Designing a nanobody against NADH-quinone oxidoreductase subunit F

The target is NADH-quinone oxidoreductase subunit F from Spirochaetales, and the sequence used here may be a single domain of it. The nanobody's site spans one face of a helix, the neighboring strands and a connecting loop, mixing hydrophobic side chains, charges and exposed backbone.

Target sequence: MKIEVCVGSSCHVKGGQDVLNLLKKSINKNGLEDKVTLAGTTCLGQCKSDGVNMRIDGNVVTGVTEAGFNEFFKSNVLVPLGK

Starting nanobody: QVQLVESGGGLVQAGDSLRLSCAASGRTDSTLASGWFRQALGKEREFVAVIEWIDGSTYYTDSVKGRFTISRDNAKNTVYLQMNSLKPEDTAVYYCARSHLLQRAGYGREDFYEYWGQGTQVTVSS

A model of the two together, with the target as the first chain:
Amino acid sequence: MKIEVCVGSSCHVKGGQDVLNLLKKSINKNGLEDKVTLAGTTCLGQCKSDGVNMRIDGNVVTGVTEAGFNEFFKSNVLVPLGK
Amino acid sequence: QVQLVESGGGLVQAGDSLRLSCAASGRTDSTLASGWFRQALGKEREFVAVIEWIDGSTYYTDSVKGRFTISRDNAKNTVYLQMNSLKPEDTAVYYCARSHLLQRAGYGREDFYEYWGQGTQVTVSS
């Protein structure tokens, strides 16, 4: 699984670095380091959400926030990886 | 679109210290890992150290553990390699590298890194 997180300033996206850090920590806690590759990217073309945008195996996911992170991680990372 | 320039190399004696610098310019906001490699004469380029940009986690090849320290300065967009207790076998051209990926298994591979500096020579005489 590859997760590309928008970390650039080209869209009015905030918290990309914080969401990346949450992703790294949650991947480590669940022993998924061998199954998930994190990537930084600077443009996804999604400027309308309040949260962080990303691609997960090429599929766009928008509006990820620190508050919604745990549900996002369960639904988009744990469940697809059979955890 | 990222330019990397190493500095701080030179000729020193065994037991001395050196600090290498790797200044980056251009579009660096997607960098997630920064590393140092080295190539001794007649050998393949080998992994030395990597720092994860997000939280500062570091990993080293065994032969430099306890002697070398990788660090970063986000404000200067610069990565450092502090090399203490240098040995003749540390003699090499040292290269810095950057990647937009985080993957622990990939840090030792050259093809993991998309940007490279020109190298700086470190020579340790006995």
């Amino acid at each position: 699984m590859k997760i590309e997180v928008c970390v650039g300033s080209s869209c009015h996206v905030k918290g990309g670095q914080d969401v990346l850090n949450l992703l790294k920590k949650s991947i480590n806690k669940n022993g998924l380091e061998d199954k998930v590759t994190l990537a930084g990217t600077t443009c996804l073309g999604q400027c309308k959400s309040d949260g962080v945008n990303m691609r997960i195996d090429g599929n766009v996911v928008t509006g990820v926030t620190e508050a919604g992170f745990n549900e996002f991680f369960k639904s988009n990372v744990l469940v697809p990886l059979g955890k | 679109q990222v330019q990397l320039v190493e500095s701080g190399g030179g000729l020193v004696q065994a037991g001395d210290s050196l600090r290498l610098s790797c200044a980056a310019s251009g579009r660096t906001d997607s960098t997630l890992a920064s590393g140092w490699f080295r190539q001794a004469l007649g050998k393949e380029r080998e992994f030395v150290a990597v720092i994860e940009w997000i939280d500062g986690s570091t990993y080293y090849t065994d032969s430099v553990k306890g002697r070398f320290t990788i660090s970063r300065d986000n404000a200067k967009n610069t990565v450092y390699l502090q090399m203490n207790s240098l040995k003749p076998e540390d003699t090499a051209v040292y290269y810095c590298a950057r990647s937009h990926l985080l993957q622990r298994a990939g840090y030792g591979r050259e093809d993991f890194y998309e940007y490279w500096g020109q190298g700086t020579q470190v020579t340790v005489s006995s």

All structures here are computed, and every effect on binding is estimated from those models rather than measured.

At the start, the nanobody's CDR1 loop rests on the target's L20, A39 and G40. CDR2 meets the helix around the target's K24, and CDR3 runs along the target's strand from T37 to G40. Each design modifies the incumbent, the best design so far, and every substitution is in the nanobody.

What happens with D29→G, L32→S and S57→P together? D29 grazes the target near V7 and S9, L32 lies against the target's L20, A39 and G40, and S57 hydrogen bonds to the target's K24.

Result: Predicted affinity falls, and the starting design stays. The complex cannot be modelled reliably. Losing a hydrophobic side chain could hurt, as could altering loop flexibility with glycine and proline, but these effects cannot be separated.

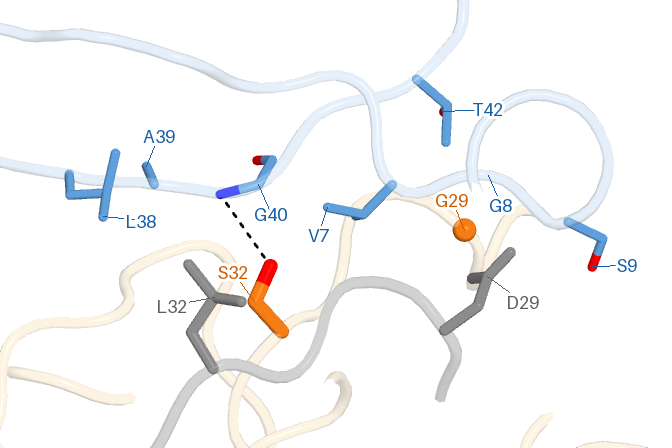
L32→S and D29→G near the target's V7, S9, A39 and G40, with old side chains gray, new ones orange and target residues blue. Here and below, any dashes link polar atoms that lie close in one sampled model; the discussion ignores those that don't recur across predictions.

How about S30→R, L32→I and E52→P? S30 touches the target's G40, L32 covers the patch beside it, and E52 forms a salt bridge with the target's K24.

Result: This design lowers predicted affinity and has no dependable pose. Proline cannot replace glutamate's charge pairing, which is one plausible cause among the three changes.

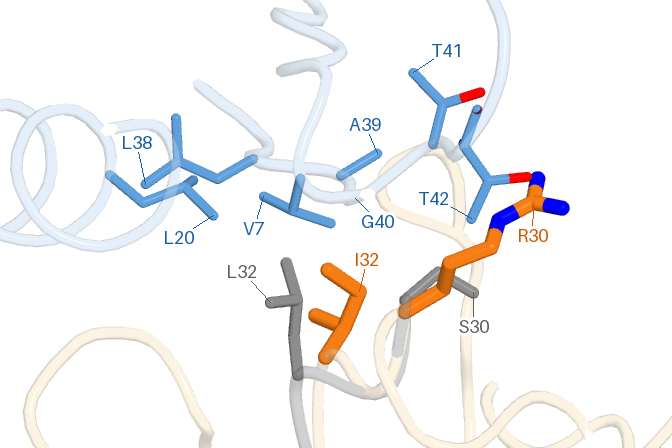
L32→I and S30→R, overlaid on the earlier design's pose, near the target's L20, A39 and G40.

What do R104→K, A105→S and G106→Y do? None of these CDR3 residues keeps a consistent contact with the target.

Result: Predicted affinity rises, and this design becomes the incumbent. S105 just brushes the target's D34, while K104 and Y106 find no lasting partner. However, the nanobody's Q103 gains hydrogen bonds to the backbone of the target's E33 and V36, so the trio may work indirectly by repositioning the loop.

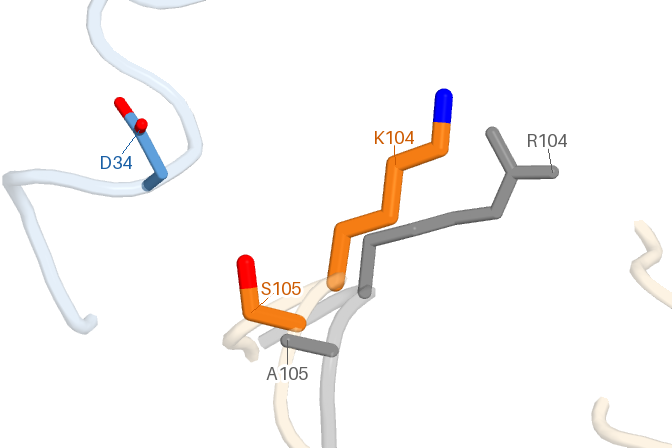
A105→S and R104→K with the target's D34.

What about L32→T alone? It puts a smaller, more polar residue where leucine meets the target's L20, A39 and G40.

Result: Predicted affinity falls sharply, and no reliable pose emerges. Threonine probably covers this hydrophobic patch poorly, and its hydroxyl would be costly to bury without a partner.

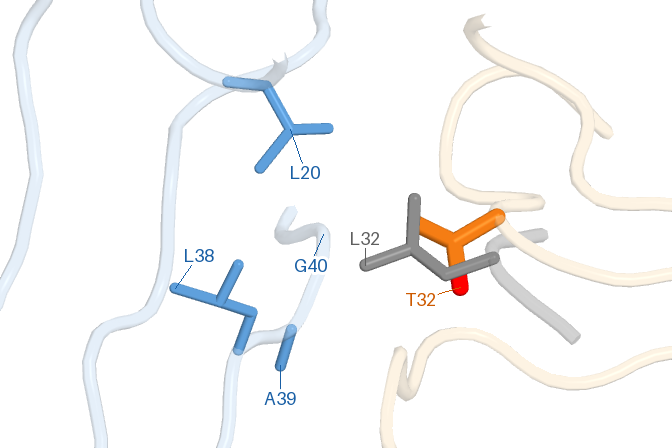
L32→T beside the target's L20, L38, A39 and G40.

How does CDR3 respond to H100→L, L101→E and Q103→N? H100 pairs backbone to backbone with the target's G40, and L101 rests on the target's T37 and A39. Q103 hydrogen bonds to the target's T37 and to its backbone at E33 and V36.

Result: There is a fall in predicted affinity, with a pose too uncertain to interpret. Asparagine may not reach all of glutamine's partners, though no single substitution can be blamed.

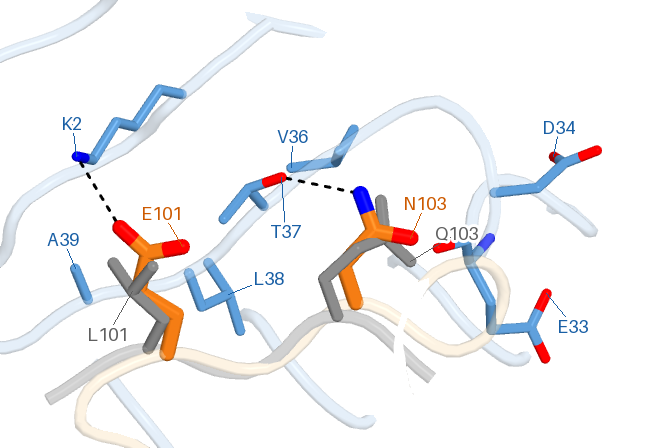
Q103→N and L101→E near the target's K2, E33, V36 and T37.

What does L101→E do by itself? A negative charge replaces the leucine lying on the target's T37 and A39.

Result: Predicted affinity holds about level, so the incumbent stays. E101 keeps both contacts and adds a salt bridge to the target's K2. The cost of drawing charges partly out of water may offset that attraction.

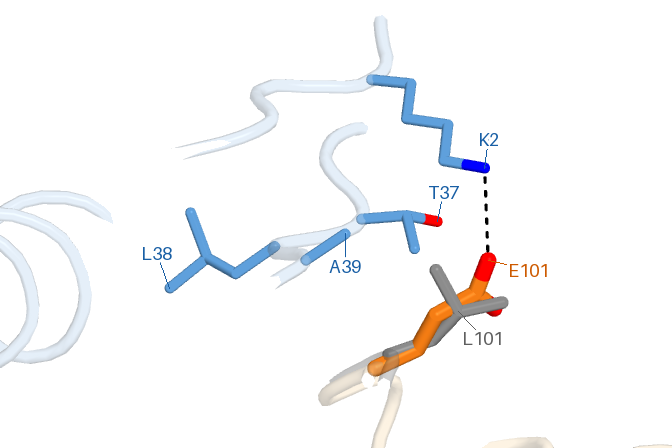
L101→E with the target's K2, T37 and A39.

What follows from L32→I, S57→Y and L102→I? L32 sits on the patch around the target's L20, and S57 now only skims the target's K24. L102 lies against the target's L38, and their backbones share a hydrogen bond.

Result: A large fall in predicted affinity follows, and the nanobody cannot be placed with confidence. Isoleucine branches closer to the backbone than leucine, and tyrosine is much bulkier than serine, so poor fit is possible at any of these positions.

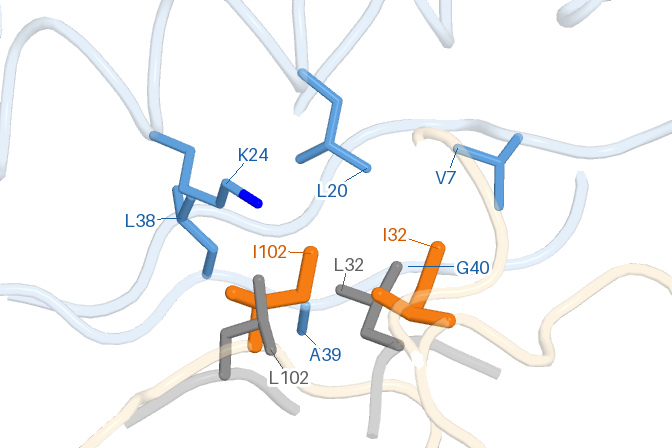
L32→I and L102→I near the target's L20, K24 and L38.

How does D55→F fare? This CDR2 aspartate leans on the target's K24 and forms a salt bridge with it.

Result: Predicted affinity falls. There is no trustworthy pose to inspect, but phenylalanine has no negative charge to offer the lysine, making the lost salt bridge a likely cause.

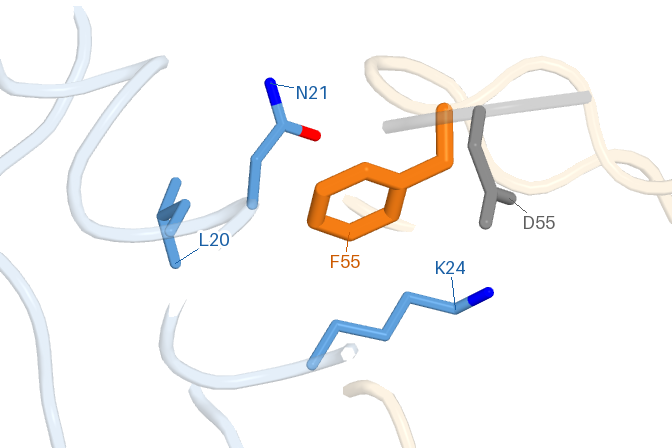
D55→F near the target's L20, N21 and K24.

What if T31→I, L101→E and L102→I come together? T31 has no stable contact, L101 touches the target's T37 and A39, and L102 engages the target's L38 through both side chain and backbone.

Result: The combination raises predicted affinity, and all three are carried forward. E101 pairs with the target's K2, I102 keeps only the backbone bond, and I31 has no regular partner. Q103 also gains a hydrogen bond to the backbone of the target's D34. Since L101→E alone is neutral, its salt bridge is unlikely to be the whole explanation.

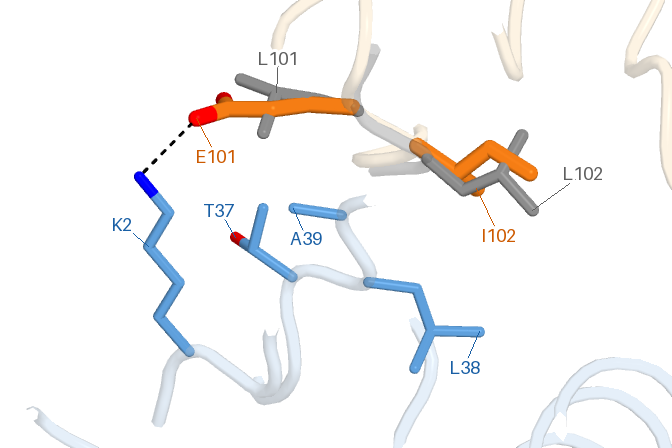
L101→E and L102→I with the target's K2, T37, L38 and A39.

What is the effect of I54→Q? This CDR2 isoleucine nestles against L20 and N21 on the target's helix.

Result: Predicted affinity falls. Q54 still touches the target's L20 and hydrogen bonds to its Q17, and I102 now meets its K24, but Q103 loses hold of its D34. An exposed hydrogen bond may be poor compensation for isoleucine's hydrophobic fit and the disturbance in CDR3.

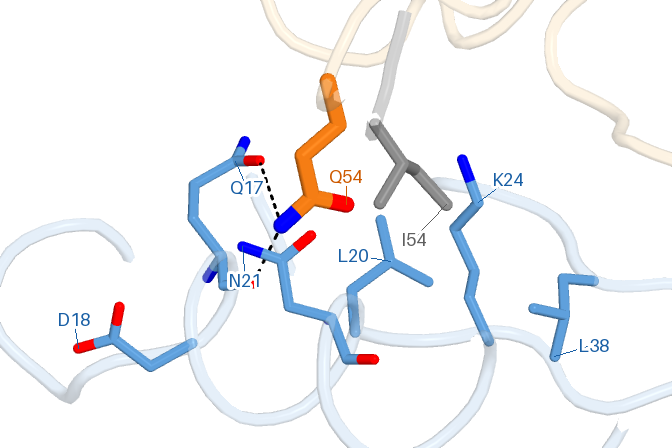
I54→Q among the target's Q17, L20, N21 and K24.

Where do D29→N, E101→I and S105→N lead? In the incumbent, D29 hydrogen bonds to the backbone of the target's S9, E101 pairs with the target's K2, and S105 hydrogen bonds to the target's D34.

Result: They lower predicted affinity. N29 switches to the backbone of the target's V7 and N105 keeps its bond, but I101 only grazes the strand, and Q103 loses contacts with the target's D34 and T37. The missing salt bridge and looser CDR3 may both contribute.

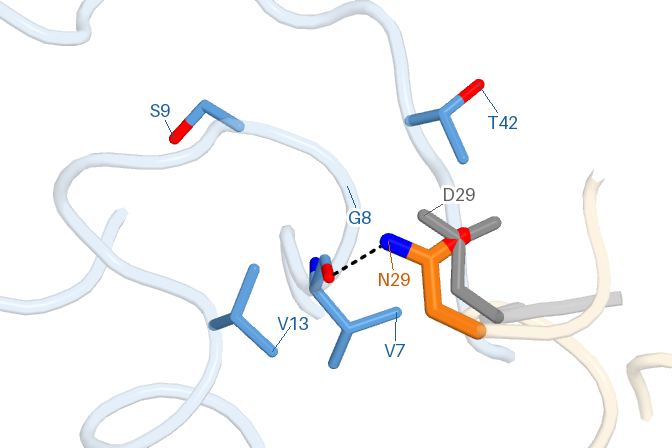
D29→N beside the target's V7, G8 and S9.

What about D55→W, Q103→S and S105→T? D55 pairs with the target's K24, Q103 contacts the target's D34 and T37, and S105 hydrogen bonds to that same D34.

Result: Predicted affinity falls steeply, leaving no credible pose. Removing a charge from CDR2 while shortening Q103 plausibly weakens two parts of the interface at once.

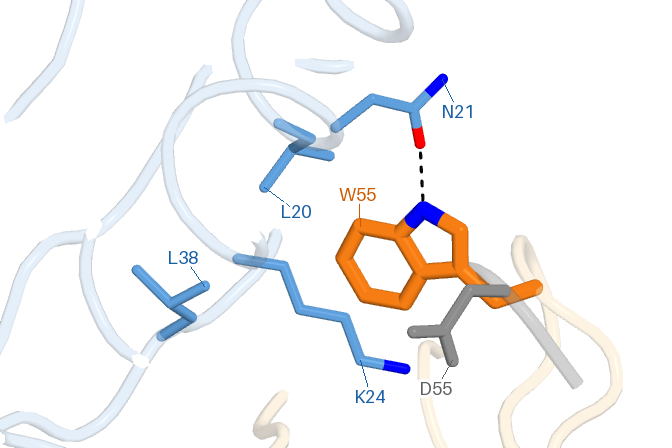
D55→W near the target's L20, N21 and K24.

How do D29→N, S57→T and I102→V compare with the incumbent? D29 bonds to the target's backbone at S9, S57 lightly touches the target's K24, and I102 pairs its backbone with the target's L38.

Result: Predicted affinity is essentially unchanged, and none is kept. N29 bonds to the backbone of the target's V7, T57 stays peripheral, and V102 retains the backbone bond while resting against the target's L38. These look like roughly even trades.

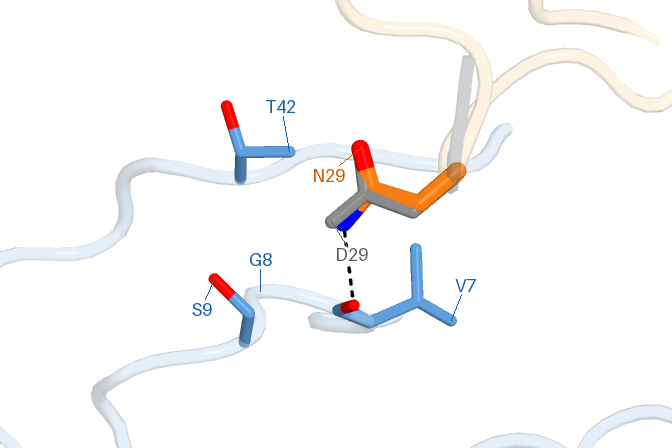
D29→N with the target's V7, G8, S9 and T42.

What does L32→V do? It shortens the side chain that covers the target's L20, A39 and G40.

Result: Predicted affinity rises, giving a new incumbent. V32 has no persistent contact, but its neighbor I31 now settles against the target's V5, L20 and L38. Meanwhile S30 leaves the target's G40 and T41, and I54 leaves its N21. CDR1 seems to shift so that I31 takes over the hydrophobic role. That could explain the contrast with the similarly sized threonine, tried while position 31 was also threonine.

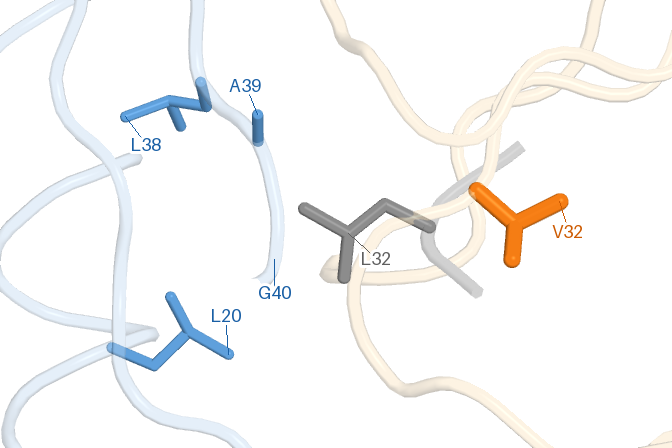
L32→V beside the target's L20, L38, A39 and G40.

What happens with Q103→T? The glutamine lies along the target's D34, V36 and T37 and hydrogen bonds to the backbone of that D34.

Result: Predicted affinity falls by a wide margin, and the pose becomes uncertain. Short, branched threonine probably cannot span the distance to the target's loop.

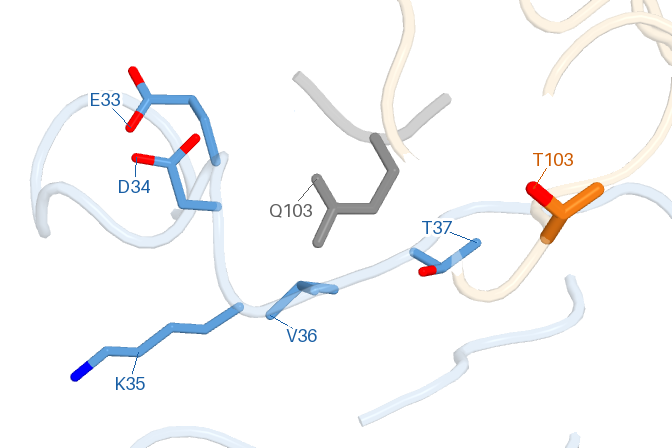
Q103→T, overlaid on the earlier design's pose, near the target's D34, V36 and T37.

How about S30→L? The serine now makes only glancing contact with the target's Q17 and L20.

Result: Predicted affinity hardly moves, so serine stays. L30 reaches the target's V7 and L20, but the added hydrophobic contact brings no clear benefit, for reasons the contacts do not reveal.

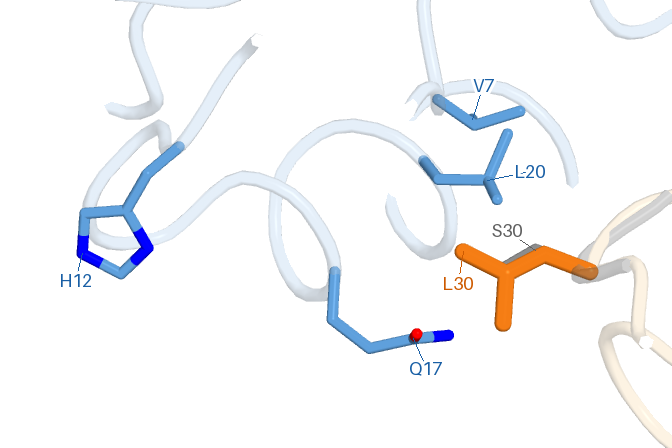
S30→L near the target's V7, Q17 and L20.

What comes of I102→L, which restores the original residue? The isoleucine holds the target's L38 through a backbone hydrogen bond.

Result: Predicted affinity rises, and leucine is kept. L102 preserves the bond and fits against the target's K24 and L38. Branching farther from the backbone likely helps it fill the space between helix and strand. A substitution adopted as part of a group can be worth retesting alone.

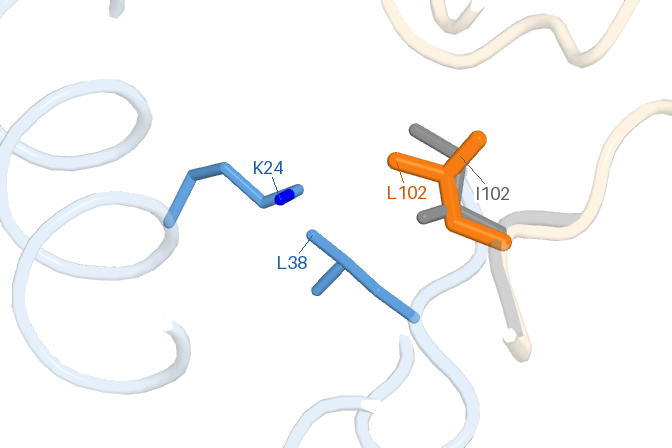
I102→L with the target's K24 and L38.

What do S30→M, H100→L and Q103→N do together? S30 now hydrogen bonds to the target's Q17, H100 skims the target's L38 to G40, and Q103 contacts the target's D34, V36 and T37.

Result: Predicted affinity stays about the same, and the incumbent remains. M30 touches the target's V7, and L100 stays marginal. N103 contacts the target's D34 and T37, with its hydrogen bond moving to T37. Keeping an amide may preserve enough of glutamine's role here, although the other substitutions could mask a loss.

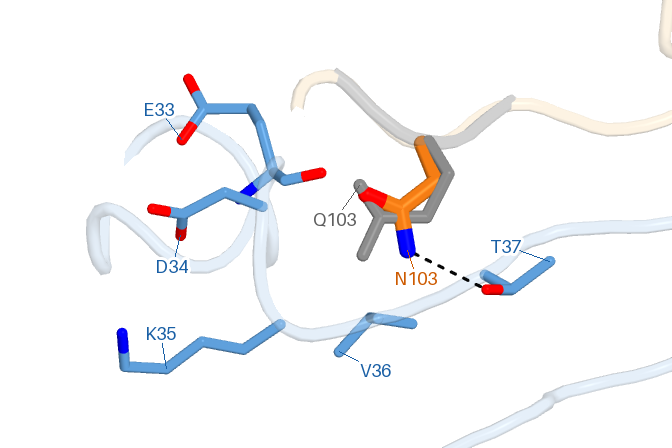
Q103→N near the target's D34, V36 and T37.

The best design overall is the one produced by I102→L. It differs from the start by T31→I, L32→V, L101→E, R104→K, A105→S and G106→Y. Its predicted affinity is far higher, and its interface is modelled with confidence.

Final nanobody: QVQLVESGGGLVQAGDSLRLSCAASGRTDSIVASGWFRQALGKEREFVAVIEWIDGSTYYTDSVKGRFTISRDNAKNTVYLQMNSLKPEDTAVYYCARSHELQKSYYGREDFYEYWGQGTQVTVSS

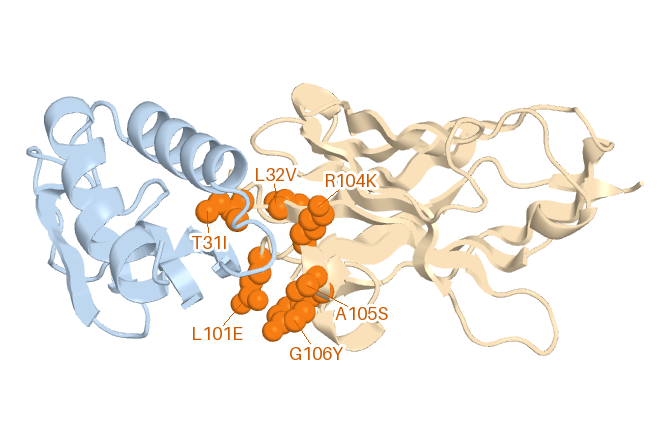
The final complex, with the target pale blue, the nanobody pale orange and side chains that differ from the start as orange spheres.

At the target's helix, the predictions favor acidic residues around its K24, supplied by the nanobody's E52 and D55, with hydrophobic I54 against the target's L20. In CDR1 they favor isoleucine at 31, covering the target's L20, L38 and A39, next to a small hydrophobic valine at 32.

In CDR3 they favor leucine at 102, which combines backbone pairing with side-chain packing, and an amide at 103, with glutamine best supported. E101 reaches the target's K2, though it brings no predicted gain alone, and K104 bonds backbone to backbone with the target's E33.

The predictions argue against an aromatic residue at 55, glutamine at 54, short hydroxyl side chains at 103, and polar residues at 32, at least without I31. Extra hydrophobic bulk at 30 earns nothing clear, so a new contact is no guarantee of higher predicted affinity.